# Designing a nanobody against the helical face of a bacterial EthD family reductase

The target is an EthD family reductase from bacteria, and the binder is a nanobody (VHH). The site poses a mixed chemical problem. Its helices present acidic side chains (E18, D25, D77, D85) beside small or greasy ones (V26, P29, M30, A81, A84), with polar Q21, Y22 and N88 in between. A neighbouring loop puts a positive charge, R11, close to a negative one, D13. A binder therefore has to match charges and fill shallow nonpolar ground at the same time.

All structures and effects here are computed from models and interface scoring; none is measured. Both chains are numbered sequentially, so nanobody positions do not follow a standard antibody scheme.

Target sequence: MMKVVFLVKRRGDLTVEEYRQYSTDVHAPMVTGLPGLRRYVVNYSLALDESQAPAYDGLVELWFESAEAFQSAMASDAGQAAVADQANFLDTGQTVMLVVDEVSLLG

Starting binder, the first incumbent: QVQLQESGGGLVQAGGSLRLSCAASGSNFSILRMGWYRQAPGKQRELVAVIVKGDTYYADSVKGRFTISRDNAKNTVYLQMDSLRPEDTAVYYCNAVVRSSRLRNYWGQGTQVTVSS

Here is the predicted structure of the unmutated complex.
């Protein structure tokens, strides 16, 4: 199992509500069709302090069967379409991708 | 403000064909991307096909059977659905990503496609 995490910032011309709507309704149905994708979770940032904006607008988690499955997904039609679609709702220059080793310590 | 109007849904037997249309109307806009999505009862909405400046992308489940196309003069996107199967039964929704003063996206109201065996 390989896990990939994106920390995302929305396009400067979108409100938070417009970003969430596009991410959930337009983009996510493209991602759920990726080959070898086992789990997909989108986390939308909340402000704990109303005087401070979150550093990022969201955190996206993707679990692939393997590194090979991830590479195949990125090369697929669906993967290429999903990557190309990021420019429609994300500031891709400020979006960060991490490949992570997930360790569960409670639960 | 852009409005999308879908048409062409209906009841068809397995192996049959349907052609869906989605016309975009409004003023002072250009369409960056149009696509078809579908949602079957109790399931999440999924992408069917998308077209961007003539480049087309299809869900694996419909590739080779469905064809997306666009008439730029009419601001209309089409989905030709051939070799229909009962699992294609869903409400089909049109989506357009549009630039005017801002980038926005719009959804149609949906059109029912029912494929009987």
């Amino acid at each position: 199992m390989m896990k990939v995490v994106f920390l995302v910032k929305r396009r400067g011309d979108l409100t938070v509500e417009e970003y969430r709507q596009y991410s959930t309704d337009v983009h996510a149905p493209m991602v759920t069709g990726l080959p070898g994708l086992r789990r997909y979770v989108v986390n939308y940032s909340l402000a704990l302090d109303e005087s401070q904006a979150p550093a990022y607008d969201g955190l996206v988690e993707l679990w692939f069967e393997s590194a090979e499955a991830f590479q195949s997904a990125m090369a697929s039609d669906a993967g290429q379409a999903a990557v190309a679609d990021q420019a429609n709702f994300l500031d891709t220059g400020q979006t960060v991708m991490l490949v992570v080793d997930e360790v569960s310590l409670l639960g | 403000q852009v409005q999308l109007q879908e048409s062409g849904g209906g009841l068809v037997q397995a192996g049959g064909s349907l052609r869906l249309s989605c016309a975009a109307s409004g003023s002072n806009f250009s369409i960056l991307r149009m696509g078809w999505y579908r949602q079957a009862p109790g399931k999440q909405r999924e992408l069917v096909a998308v077209i961007v400046k003539g480049d087309t992308y299809y869900a694996d489940s419909v590739k080779g059977r469905f064809t997306i196309s666009r008439d730029n003069a009419k601001n209309t996107v089409y989905l030709q659905m051939d070799s229909l199967r009962p699992e294609d039964t869903a409400v089909y929704y049109c989506n357009a990503v549009v630039r005017s003063s801002r980038l926005r996206n719009y959804w149609g109201q949906g059109t029912q496609v029912t494929v009987s065996s």

In the starting model, binder R33 (CDR1) pairs with target D85, Y57 (CDR2) rests on D77 and A81, and CDR3 spans the ground from R11 to N88. Framework residues Y37, L47, K63 and W107 add contacts at the edges. Each mutant below is compared with the incumbent of its moment.

## 1. R99->H

This CDR3 mutation replaces a long, positively charged side chain with a smaller ring that is mostly neutral. Predicted binding is unchanged, and the incumbent stays. Binder R99 sits near target R11, a pairing of like charges, while H99 makes no lasting contact with the target. Losing an unfavourable neighbour may offset losing whatever else the arginine offers.

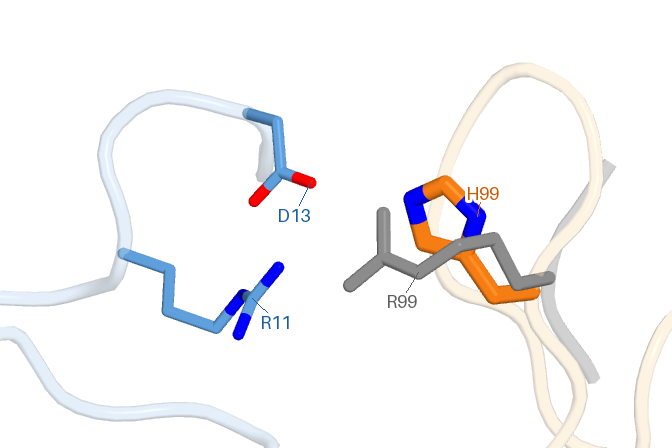
R99->H in close-up, with the old side chain gray, the new one orange and target residues R11 and D13 blue. Each close-up shows one of several predicted models, with close polar atoms joined by dashes; the discussion ignores those that don't recur across predictions.

## 2. R102->S

Also in CDR3, this mutation trades a long cation for a short, neutral, polar side chain. It is predicted to impair binding, so R102 is kept. The arginine forms a salt bridge with target E18 and its side chain hydrogen-bonds to the backbone of D13. S102 only grazes D13. The likely reason is simple: serine has no charge to offer E18.

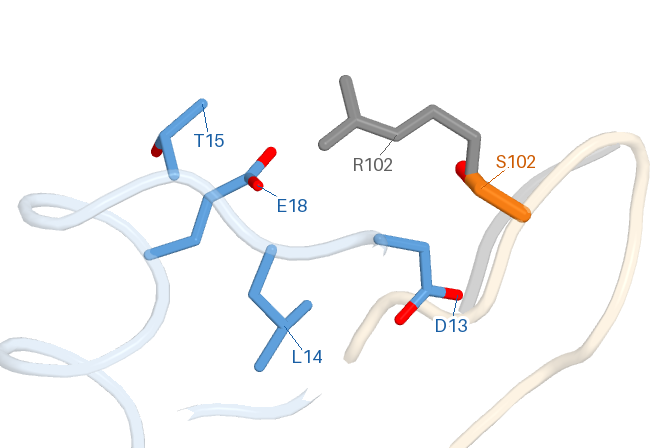
R102->S in close-up, with target residues D13, L14, T15 and E18.

## 3. V97->A

Here a CDR3 valine is trimmed to alanine. Computed binding goes down sharply, and the mutant is dropped. V97 lies against the ring of target Y22 in the incumbent. The model of the mutant does not settle into a reliable placement, so there are no new contacts to compare. Alanine's smaller nonpolar surface probably covers Y22 less well.

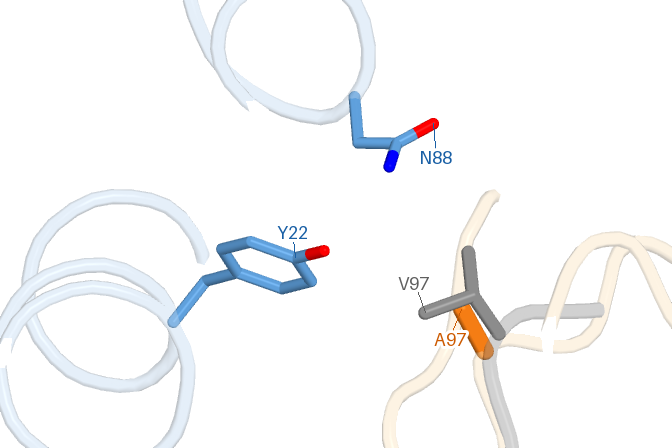
V97->A in close-up, with target residues Y22 and N88.

## 4. R99->K

The mutation swaps one long, positively charged side chain for another at the CDR3 position near target R11. Predicted binding is improved, and K99 enters the incumbent. The listed contacts do not explain the gain: lysine, like arginine before it, sits close to R11 with the same charge.

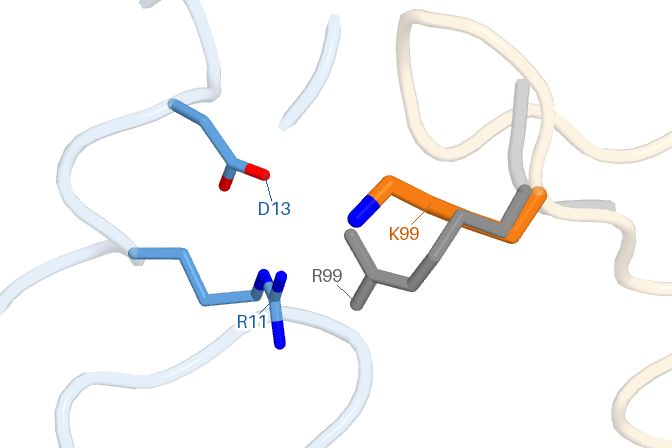
R99->K in close-up, with target residues R11 and D13.

## 5. N105->R

Late in CDR3, a compact polar side chain becomes a long, charged one. The mutant scores far below the incumbent and is not carried forward. N105 hydrogen-bonds to target Q21 and rests on Y22 and V26; R105 keeps only V26. The whole pose shifts as well. Binder Y37 loses its hydrogen bond to the V26 backbone and its contacts with V26 and P29, while Y57 picks up M30. Arginine is probably too large for the space asparagine fills.

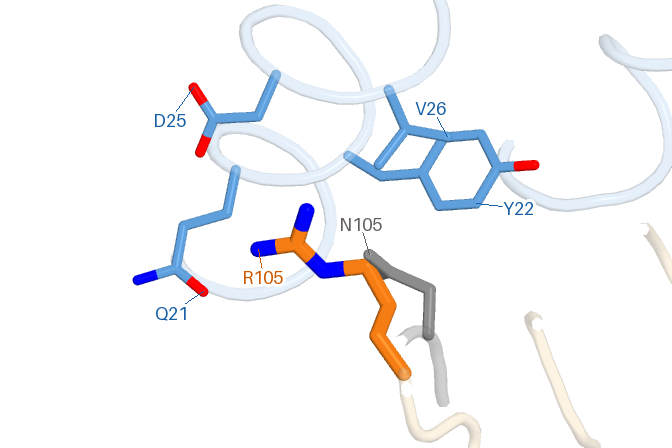
N105->R in close-up, with target residues Q21, Y22, D25 and V26.

## 6. R33->K

This CDR1 mutation keeps the positive charge but changes the group that carries it. Predicted binding is unchanged, so R33 remains. Both side chains form a salt bridge with target D85, and K33 adds a hydrogen bond to Y22. The preserved charge pairing probably accounts for the similar result; the extra hydrogen bond brings no visible benefit.

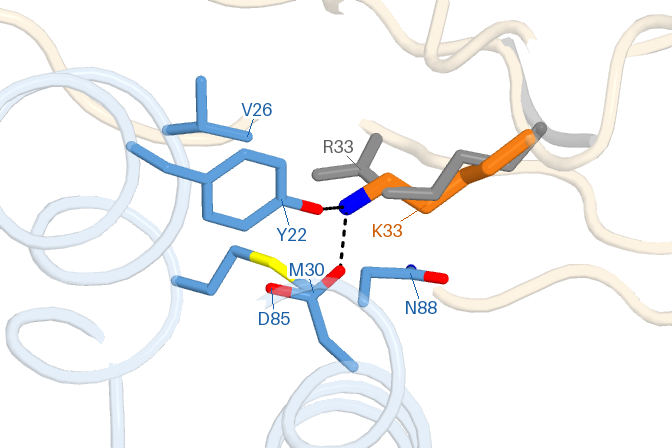
R33->K in close-up, with target residues Y22, V26, M30, D85 and N88.

## 7. Y57->W

In CDR2, tyrosine gives way to a larger aromatic side chain. The modelled interaction gets much weaker, and the incumbent is retained. Y57 lies across target D77, Q80 and A81. With tryptophan, the prediction offers no dependable pose, so the fate of those contacts is unknown. The added bulk may be hard to fit against this closely packed helix.

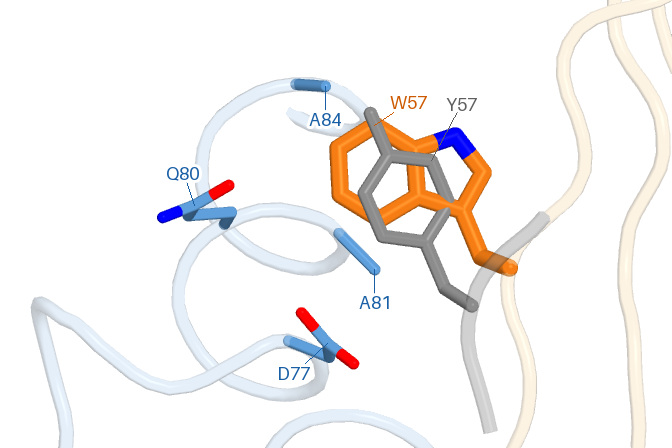
Y57->W in close-up, with target residues D77, Q80, A81 and A84.

## 8. R102->H

The CDR3 arginine that faces target E18 becomes a shorter, mostly neutral ring. Computed binding goes down, and R102 stays. H102 rests on D13 but loses both the salt bridge with E18 and the hydrogen bond to the D13 backbone. Nearby, K99 gains a salt bridge with D13, which does not make up the difference. As with serine, the missing long, charged side chain is the probable cause.

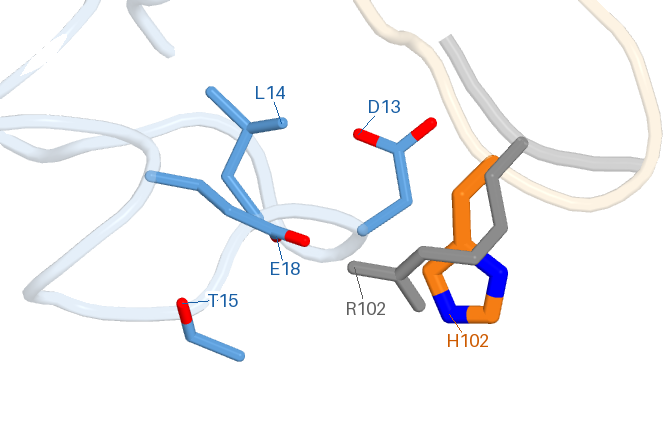
R102->H in close-up, with target residues D13, L14, T15 and E18.

## 9. V52->I

This CDR2 mutation enlarges a nonpolar side chain slightly. It is predicted to improve binding, and I52 joins K99 in the incumbent. V52 has no steady contact with the target, whereas I52 reaches A84 and D85. Other residues gain too: R33 rests on D85, Y57 on A84, and K99 forms a salt bridge with D13. Isoleucine's extra nonpolar surface beside the alanine plausibly helps.

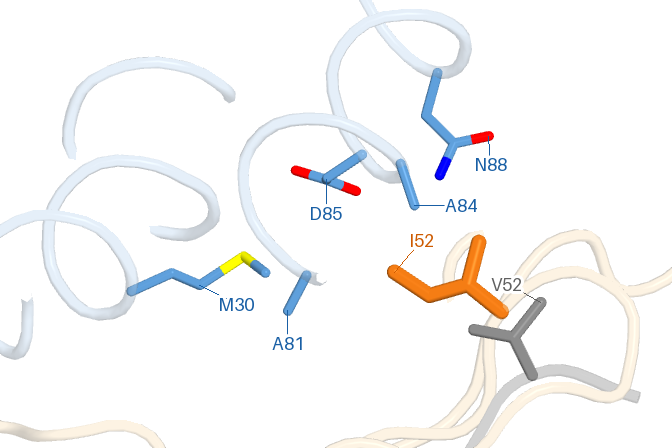
V52->I in close-up, with target residues M30, A81, A84, D85 and N88.

## 10. R102->K

One long cation replaces another opposite target E18. Predicted binding is unchanged, and R102 is left in place. Arginine and lysine both form the salt bridge with E18. Together with the serine and histidine mutants, this suggests that a long, positively charged side chain matters here more than arginine in particular.

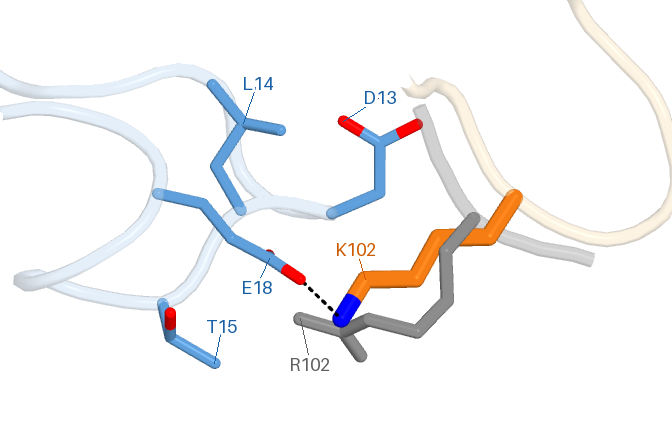
R102->K in close-up, with target residues D13, L14, T15 and E18.

## 11. K53->W

A flexible, charged CDR2 side chain becomes a broad aromatic one. The mutant scores below the incumbent, so K53 remains. The lysine has no steady contact with the target, and W53 makes only fleeting ones with A84, A87 and N88. Tryptophan's size evidently does not secure a firm hold, though these contacts do not show why binding should be predicted to fall.

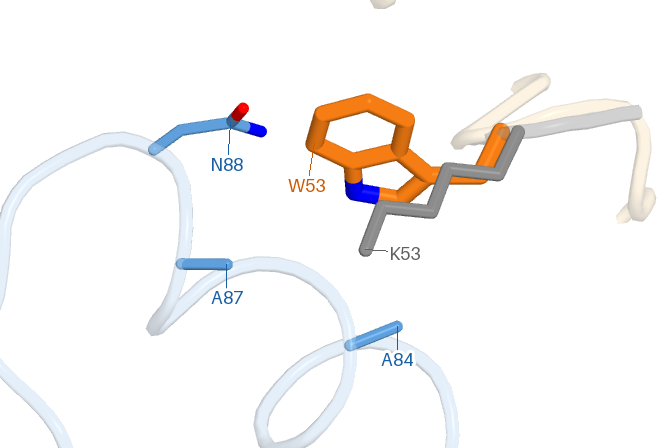
K53->W in close-up, with target residues A84, A87 and N88.

## 12. Y57->R

The central CDR2 tyrosine now becomes a long, flexible cation. Predicted binding is severely reduced, and Y57 is kept. In the incumbent it covers target Q80, A81 and A84; the mutant has no trustworthy pose to set beside that. Arginine could in principle attract nearby D77, but a charged, nonaromatic side chain is probably a poor substitute against the alanines.

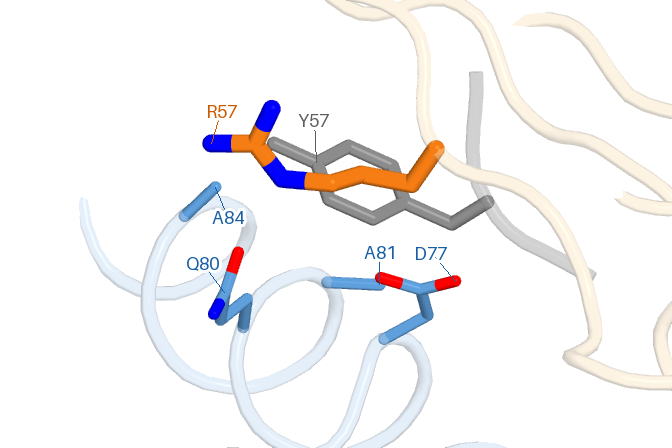
Y57->R in close-up, with target residues D77, Q80, A81 and A84.

## 13. R104->A

This CDR3 mutation removes a long, charged side chain altogether. Predicted binding is unchanged, and the incumbent keeps R104. The arginine forms a salt bridge with target E18, and A104 has no steady contact. Elsewhere, binder L47 gains a backbone-to-backbone hydrogen bond with P29, while Y57 loses A84. Since R102 also pairs with E18, the charge from R104 may be largely redundant.

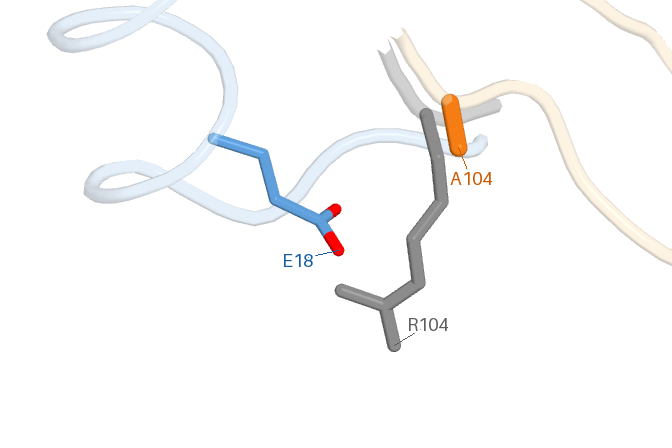
R104->A in close-up, with target residue E18.

## 14. Y57->V

A smaller, nonaromatic side chain takes the place of the CDR2 tyrosine. The modelled interaction gets far weaker, and the mutation is rejected. V57 still touches target D77, A78 and A81, but loses Q80 and A84. The surroundings change too: I52 lets go of A84 and D85, and R33 exchanges its packing on D85 for M30. Valine is nonpolar but probably too small to cover what tyrosine covers.

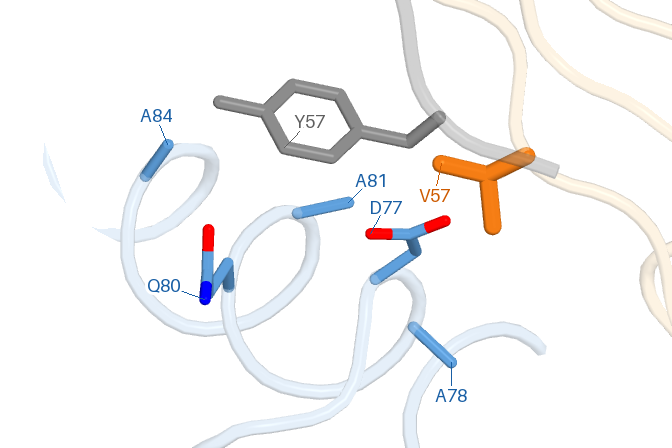
Y57->V in close-up, with target residues D77, A78, Q80, A81 and A84.

## 15. N105->G

Glycine strips the side chain from this CDR3 position. Computed binding drops steeply, leaving N105 in the incumbent. The asparagine rests on target Y22 and V26, whereas G105 has only a marginal contact with V26. Binder Y37 loses its hydrogen bond to the V26 backbone, N95 loses V26 and Y57 loses A84. New contacts from R33 to the V26 backbone and M30, and from Y37 to M30, do not compensate. The absent side chain probably leaves a gap.

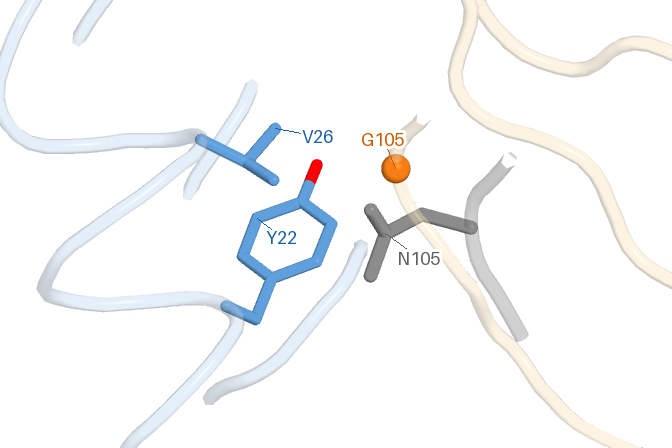
N105->G in close-up, with target residues Y22 and V26.

## 16. Y58->H

At the end of CDR2, one aromatic side chain replaces another. Predicted binding is unchanged, and Y58 stays. The contact with target D77 is a hydrogen bond from the binder's own backbone, and it is present with either residue. That probably explains why the choice of side chain matters little in this comparison.

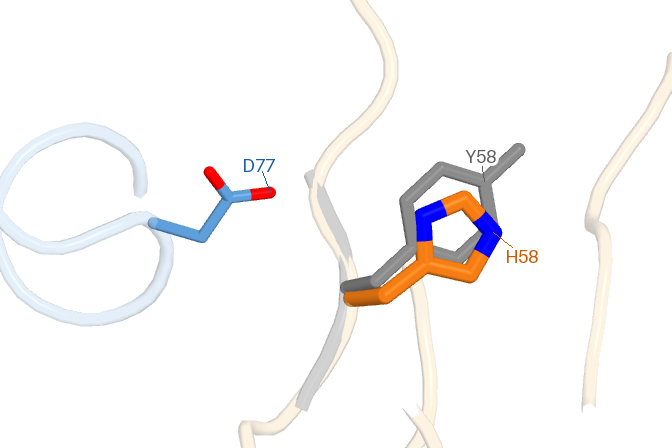
Y58->H in close-up, with target residue D77.

## 17. L103->E

In CDR3, a nonpolar side chain becomes a negatively charged one. The mutant scores far below the incumbent, and L103 is retained. The leucine rests on target R11, L14 and N88. No convincing pose emerges for the mutant, so a possible attraction between E103 and R11 cannot be judged. Placing a charge where a nonpolar side chain meets L14 is a likely cost.

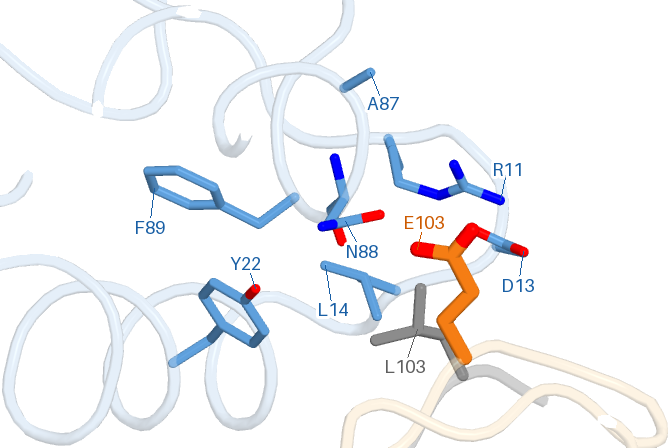
L103->E in close-up, with the mutant laid onto the earlier design's pose and target residues R11, D13, L14, Y22, A87, N88 and F89.

## 18. R33->Q

The CDR1 cation opposite target D85 becomes a neutral, polar side chain. Predicted binding is improved, and Q33 enters the incumbent. The salt bridge with D85 disappears, but Q33 hydrogen-bonds to both D85 and N88. L47 gains a backbone-to-backbone hydrogen bond with P29 and I52 gains A81, while Y57 loses A84 and L103 loses R11 and L14. Glutamine probably suits this mixed polar pair better than a charge aimed at D85 alone.

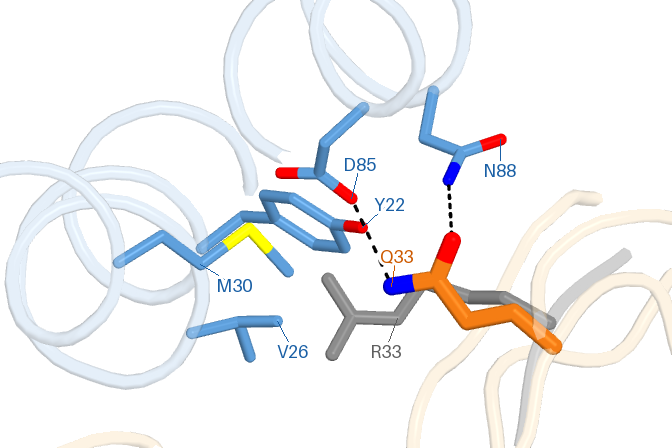
R33->Q in close-up, with target residues Y22, V26, M30, D85 and N88.

## The best design

The overall best carries R33->Q/V52->I/R99->K. It is predicted to bind far better than the starting design, and its modelled interface is confident.

Best binder sequence: QVQLQESGGGLVQAGGSLRLSCAASGSNFSILQMGWYRQAPGKQRELVAVIIKGDTYYADSVKGRFTISRDNAKNTVYLQMDSLRPEDTAVYYCNAVVKSSRLRNYWGQGTQVTVSS

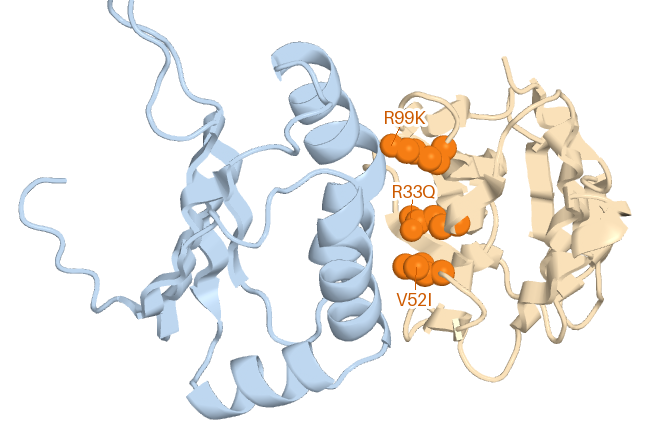
The whole complex, with the target pale blue, the binder pale orange and the side chains that differ from the start shown as orange spheres.

## What this target wants from a binder

The predictions favor a tyrosine at position 57, against target D77, Q80 and A81: a larger aromatic, a cation and a small nonpolar residue all fail badly there. They also favor asparagine at 105, beside Q21, Y22 and V26, where both a long side chain and none at all are costly. Valine at 97 should not be cut back to alanine, and nonpolar leucine at 103 should not become acidic.

Charge is best spent selectively. Position 102 calls for a long cation facing E18, either arginine or lysine, whereas the arginine at 104 appears expendable. At 33, glutamine shared between D85 and N88 is preferred to either cation tried. Lysine is favored at 99, though the reason remains unclear; its salt bridge with D13 appears only in some later models.

Isoleucine at 52 makes use of the alanine-rich surface, but more bulk is not a general remedy, as tryptophan at 53 shows. Position 58 tolerates histidine, consistent with its backbone contact. Framework residues Y37, L47, K63 and W107 also touch the target, but they are never varied, so their importance remains an open question. The improvements at 99, 52 and 33 are each seen on top of the earlier ones, so their separate value in the starting design is not established.